Shaping a nanobody against a DUF3343 protein

The target was a DUF3343 domain-containing protein from Falseniella ignava, possibly a single domain of it.

Target sequence: MRLNVYVSFEDLYEAIEYDKIAKERGLSGKLVSVPREISSGCGYAWRTRRHSVSQLHQMMEDIKFSAIHDLS

Its site comprised helix residues L12, Y13 and I16, strand residues K30, L31, V32, S33, Y44 and R47, and loop residues D11 and R49. The binder was a 123-residue nanobody, numbered sequentially rather than by an antibody scheme.

Starting sequence: QVQLVESGGGLVQAGGSLRLSCAASGFTSSTNIMGWYRQAPGKEREFVAAIDISVDRTYYADSVKGRFTISRDNAKNTVYLQMNSLKPEDTAVYYCAVFVLEDSEDYDLNIYWGQGTQVTVSS

The predicted pose of the binder on its target:
Amino acid sequence: MRLNVYVSFEDLYEAIEYDKIAKERGLSGKLVSVPREISSGCGYAWRTRRHSVSQLHQMMEDIKFSAIHDLS
Amino acid sequence: QVQLVESGGGLVQAGGSLRLSCAASGFTSSTNIMGWYRQAPGKEREFVAAIDISVDRTYYADSVKGRFTISRDNAKNTVYLQMNSLKPEDTAVYYCAVFVLEDSEDYDLNIYWGQGTQVTVSS
């Protein structure tokens, strides 16, 4: 089954940095506007279809974000 | 059809100033978010500054805070980067970036890039 996981942010800069570092670390995802189910301070989120919440906590815990949302 | 026209790069001595411009045209969706990235030889492209007029906010990388100022002329759809107190470490190709929210089922935020303008800061 395809995953549908979103990371939310307070500021646009945080979202851009998260996407950059995720690419550097070989993660699959992209910046998107937040769906209705999610509140994000900057109106944008990082979405992945390939990585679980636990994988993101393991691989991206040092990078600033607001919350991780599993809408799978 | 989509065009980003960058200008203002050049050669300057350390401590000097440059002003970059980027005029955006041909976009059918809102261009509320514009910014600048840079890439030095052998390095990855890195964020410099962005302006989001939908929430009246500007953003800067830590390395440029206090020295660079981003601004935008909404009537001309043009973003500017005023670069003061330039250092040799600022030497890079500077790319204009426009962030467009595609009105698609996924609402993807896409980034459009300019061709870049060279900034060289000599010691």

All structures and binding effects here were computed, not measured, and may be mistaken. Each step made substitutions in the template, the best design so far, and was compared with it. The starting design had no reliable pose.

The first step made N32R in CDR1 and L109I in CDR3, and predicted affinity was far higher. A pose emerged in which binder I109 formed a backbone hydrogen bond with target L31 and packed against target L31 and V32, while binder R32 grazed target C42 and Y44. Beta-branched isoleucine favors an extended backbone, which may have suited pairing with a strand, though neither substitution was tested alone. Both were kept.

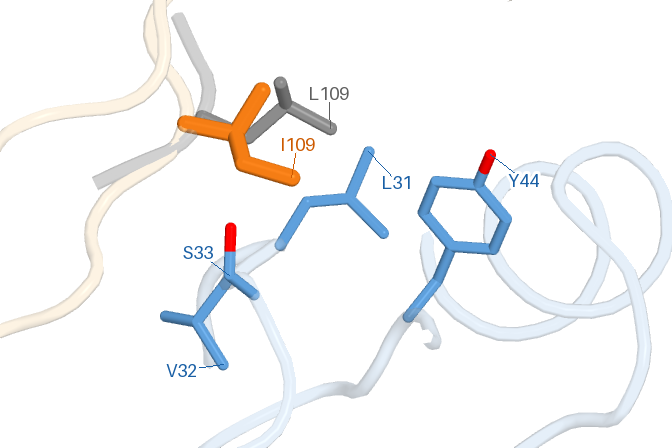
L109I beside target L31, V32, S33 and Y44, with the old side chain gray, the new one orange and target residues blue. Here and below, any dashes link polar atoms that lie close in one sampled model; the text follows the consensus of the predictions, so the two can differ.

I33L in CDR1 and F99Y in CDR3 together raised predicted affinity. Binder I33 had only brushed target L12 and Y44, whereas leucine packed against L12 and I16. Tyrosine at 99 retained the contact with target I16 and added L31. Elsewhere, binder Y59 shifted from target L12 to Y13 and hydrogen-bonded to D11. Fuller coverage of the hydrophobic patch plausibly outweighed the contacts lost by binder F47 and D52. This became the template.

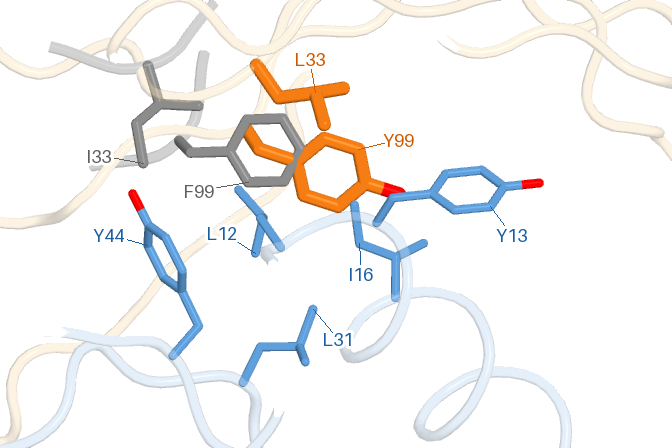
I33L and F99Y with target L12, Y13, I16, L31 and Y44.

With D106E in CDR3, predicted affinity was essentially unchanged. The aspartate had lain at the fringe of target V32, R47 and R49, and the longer glutamate formed salt bridges with both arginines. Exposed charge pairs often barely repay the cost of shedding water, which may apply here. The template stayed.

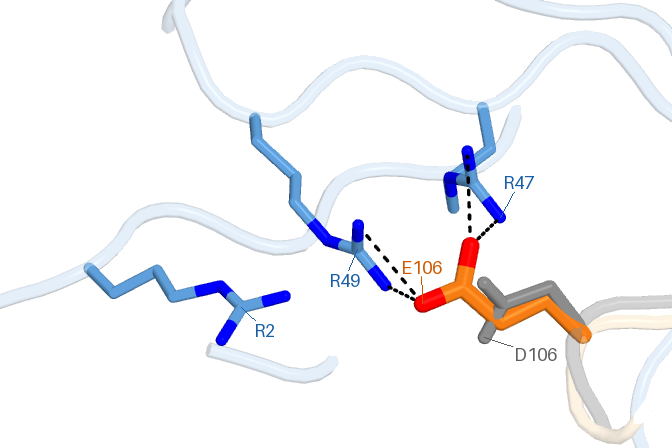
D106E with target R2, R47 and R49.

Y99V gave far lower predicted affinity and was dropped. The tyrosine had spanned target I16 and L31, and with valine no reliable pose remained. A short side chain probably could not bridge helix and strand.

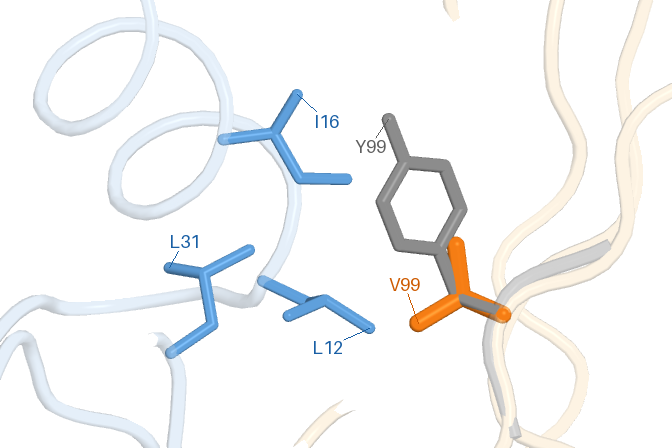
Y99V laid onto the template's pose, with target L12, I16 and L31.

Predicted affinity fell sharply with R57K in CDR2 and I109L. Lysine lost the arginine's light touch on target D11. Leucine kept the backbone bond to target L31 but no longer packed against V32, and binder Y59, Y99 and L101 each lost a contact. Side-chain shape may have mattered at either position, and neither substitution was retained.

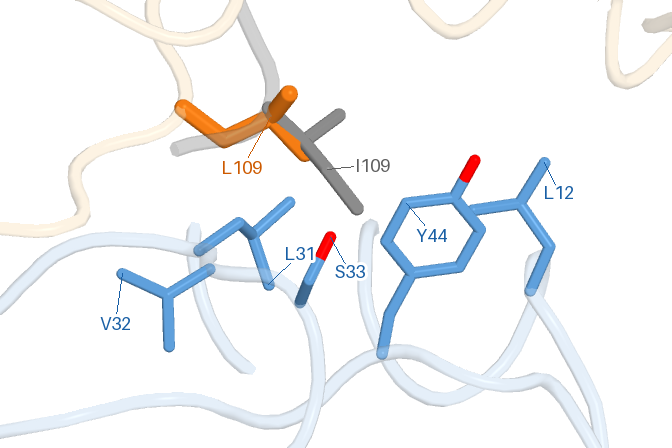
I109L with target L12, L31, V32, S33 and Y44.

The CDR3 pair L101S and D108G left predicted affinity far lower, and the template stood. Binder L101 had rested on target S33 and binder D108 on target K30, but the variant had no dependable pose. Trimming both side chains may have removed support along the strand.

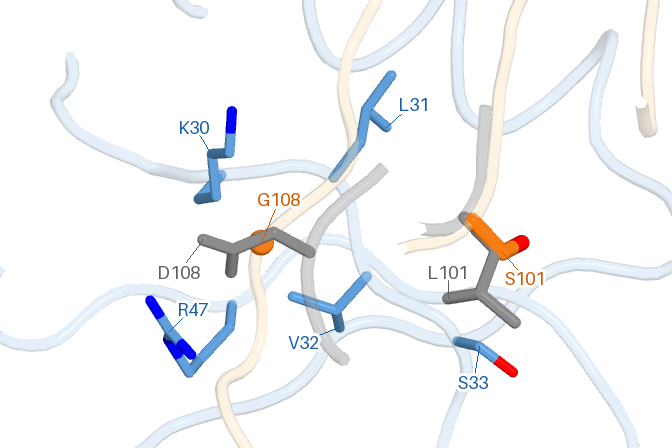
L101S and D108G laid onto the template's pose, with target K30, L31, V32, S33 and R47.

Y107V with D108V also lowered predicted affinity greatly and was discarded. Binder Y107 had packed on target S33 and shared a backbone hydrogen bond with it, while binder D108 lay against target K30. The pose became uncertain. Losing the negative charge beside that lysine may have hurt, but the two effects could not be separated.

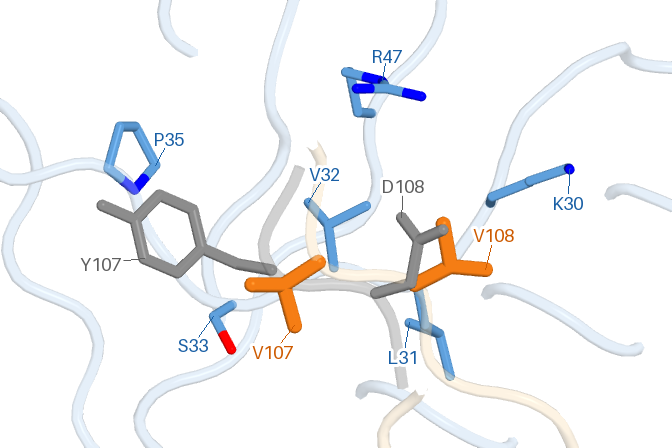
Y107V and D108V with target K30, L31, V32, S33, P35 and R47.

After Y59M in CDR2, predicted affinity was much lower, so tyrosine stayed. It had hydrogen-bonded to target D11 and packed against Y13. Methionine, with neither ring nor hydroxyl, presumably replaced these poorly, and no pose could be trusted.

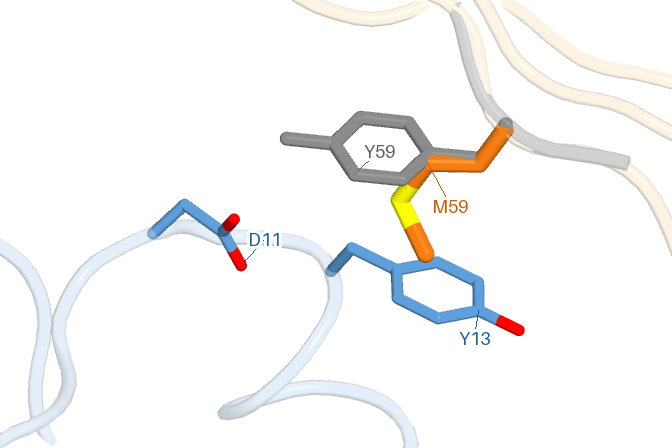
Y59M laid onto the template's pose, with target D11 and Y13.

Combining Y99S and I109V produced a large drop in predicted affinity. Valine preserved the isoleucine's contacts with target L31, V32 and Y44. Serine traded packing on target I16 and L31 for a hydrogen bond to Y44, and binder L101 and N110 lost their contacts. New polar contacts apparently could not make up for the missing ring, although valine may have contributed. The template was unchanged.

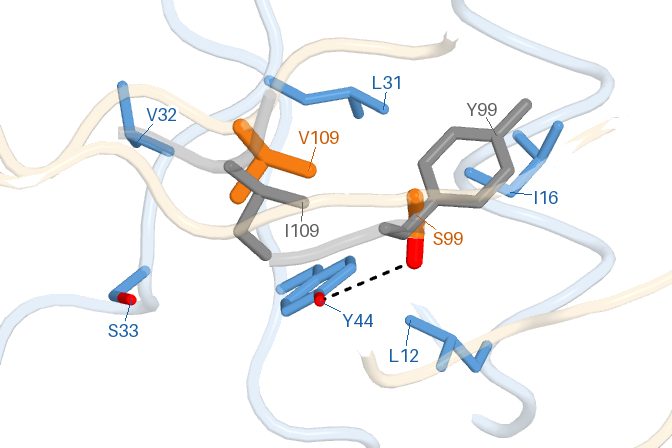
Y99S and I109V with target L12, I16, L31, V32, S33 and Y44.

Y99L and L101I brought predicted affinity far below the template's and were set aside. The packing of binder Y99 on target I16 and L31, and of binder L101 on target S33, gave way to an unresolved pose. Alongside the valine and serine variants, this suggested that 99 needed an aromatic ring, though the change at 101 clouded the comparison.

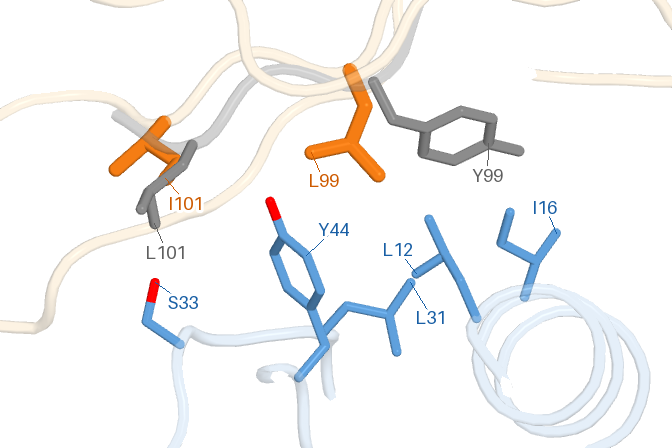
Y99L and L101I with target L12, I16, L31, S33 and Y44.

For Y59V, predicted affinity was far lower. Valine packed against target L12 and Y13 but could not hydrogen-bond to D11. Binder Y99 lost target I16 and binder L101 lost target S33, despite gains by binder F47 and D106. As with methionine, a nonpolar group seemed unable to position the binder as tyrosine had, and Y59 remained.

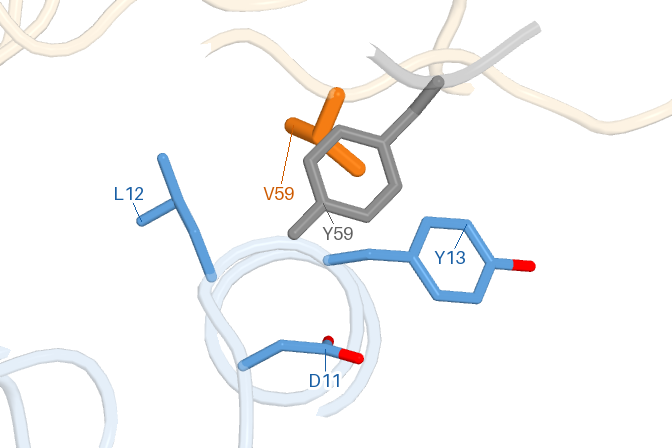
Y59V with target D11, L12 and Y13.

L101T and N110Q together cut predicted affinity steeply and were not kept. Binder L101 had packed on target S33 and binder N110 had hydrogen-bonded to target K30, and no credible pose survived. Either the smaller threonine or the longer amide could have disturbed the fit.

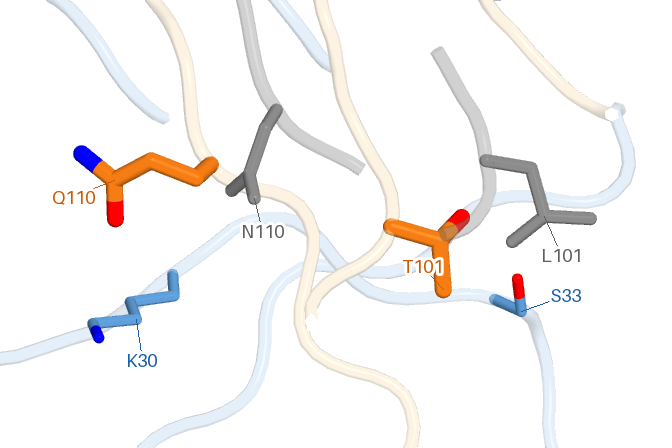
L101T and N110Q with target K30 and S33.

Much lower predicted affinity followed L33E and Y107F, so the template held. Without a settled pose, binder L33's packing on target L12 and I16 and binder Y107's contacts with target S33 had no clear replacements. A charge against the hydrophobic helix seemed a likelier cause than the loss of a hydroxyl at 107.

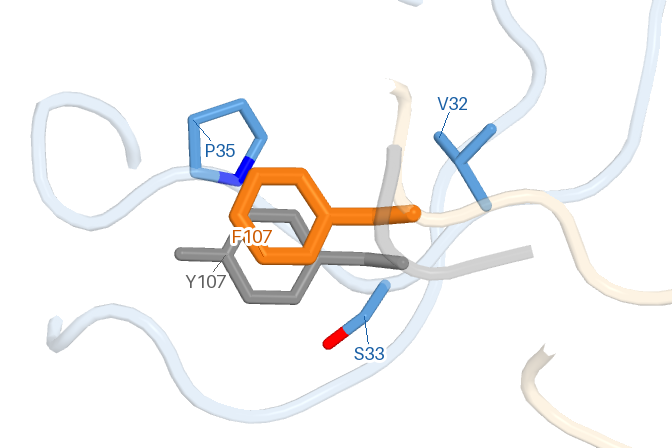
Y107F with target V32, S33 and P35.

N110R lowered predicted affinity and was dropped. The asparagine's hydrogen bond to target K30 vanished, and arginine found no lasting partner, perhaps because it brought a positive charge near that lysine. Binder D106 and D108 gained salt bridges, but binder L101 lost target S33.

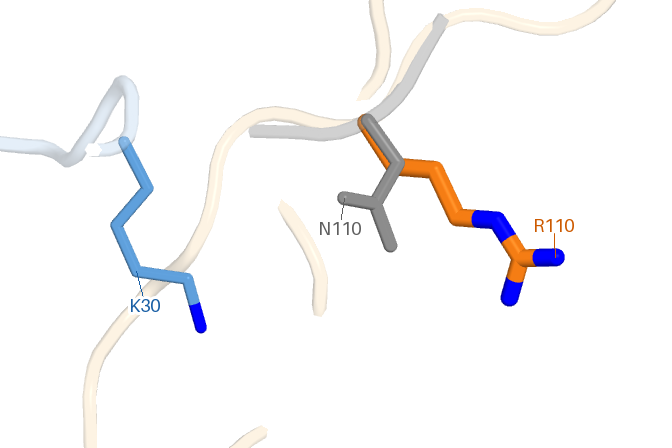
N110R with target K30.

With Y107G, predicted affinity was higher. Glycine gave up the ring's packing on target S33 but kept the backbone hydrogen bond, and neighboring binder D106 gained a salt bridge with target R47. The backbone was apparently what counted here, and added flexibility may have helped the loop settle. This became the template.

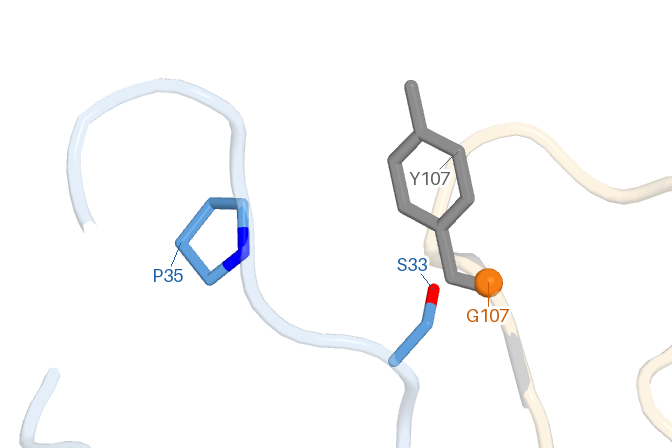
Y107G with target S33 and P35.

T31I in CDR1 and D106E yielded higher predicted affinity, and both were kept. Neither threonine nor isoleucine at 31 made a steady target contact, while glutamate at 106 paired with target R49 as well as R47. Since D106E alone had been neutral earlier, the gain could have reflected the new glycine next door or an indirect effect of T31I, which the contacts did not explain.

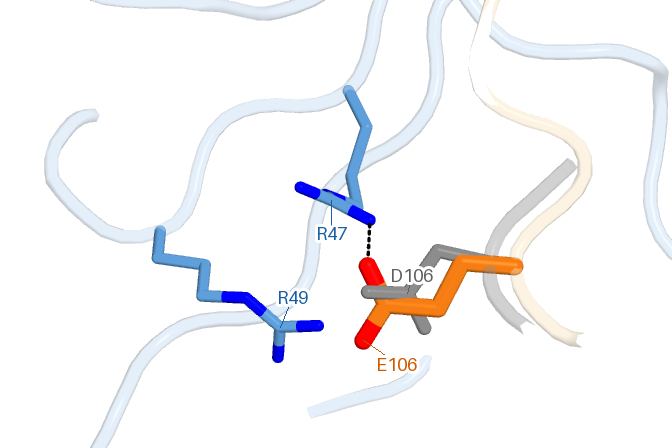
D106E with target R47 and R49.

That design was the best overall, with a confidently modelled interface and far higher predicted affinity than the start. It carried T31I, N32R, I33L, F99Y, D106E, Y107G and L109I.

Final sequence: QVQLVESGGGLVQAGGSLRLSCAASGFTSSIRLMGWYRQAPGKEREFVAAIDISVDRTYYADSVKGRFTISRDNAKNTVYLQMNSLKPEDTAVYYCAVYVLEDSEEGDINIYWGQGTQVTVSS

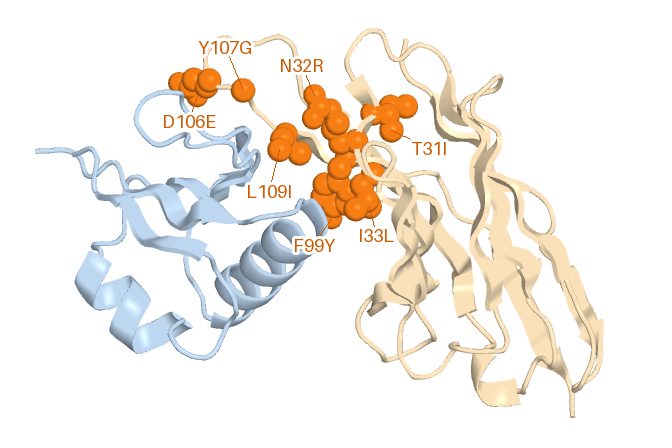
The final complex, with the target pale blue, the binder pale orange and side chains that differ from the start as orange spheres.

The predictions favored a CDR3 paired with the target's strand, using the backbones of binder G107 and I109 to bond with target S33 and L31. Isoleucine at 109 also covered target V32 and Y44, while binder L101 rested on target S33. The hydrophobic patch of target L12, I16 and L31 was best served by leucine at binder 33 and tyrosine at 99, with binder Y59 and F47 against target Y13.

Around that core, the models favored complementary polar groups: binder E106 at target R47 and R49, binder D108 and N110 at target K30, binder R57 at target D11, and binder R32 at target Y44. They argued against nonaromatic residues at binder 59 or 99, arginine at 110 and, less certainly, a charge at 33 or replacement of L101 or D108. Extra salt bridges did not rescue predicted affinity when core packing was lost.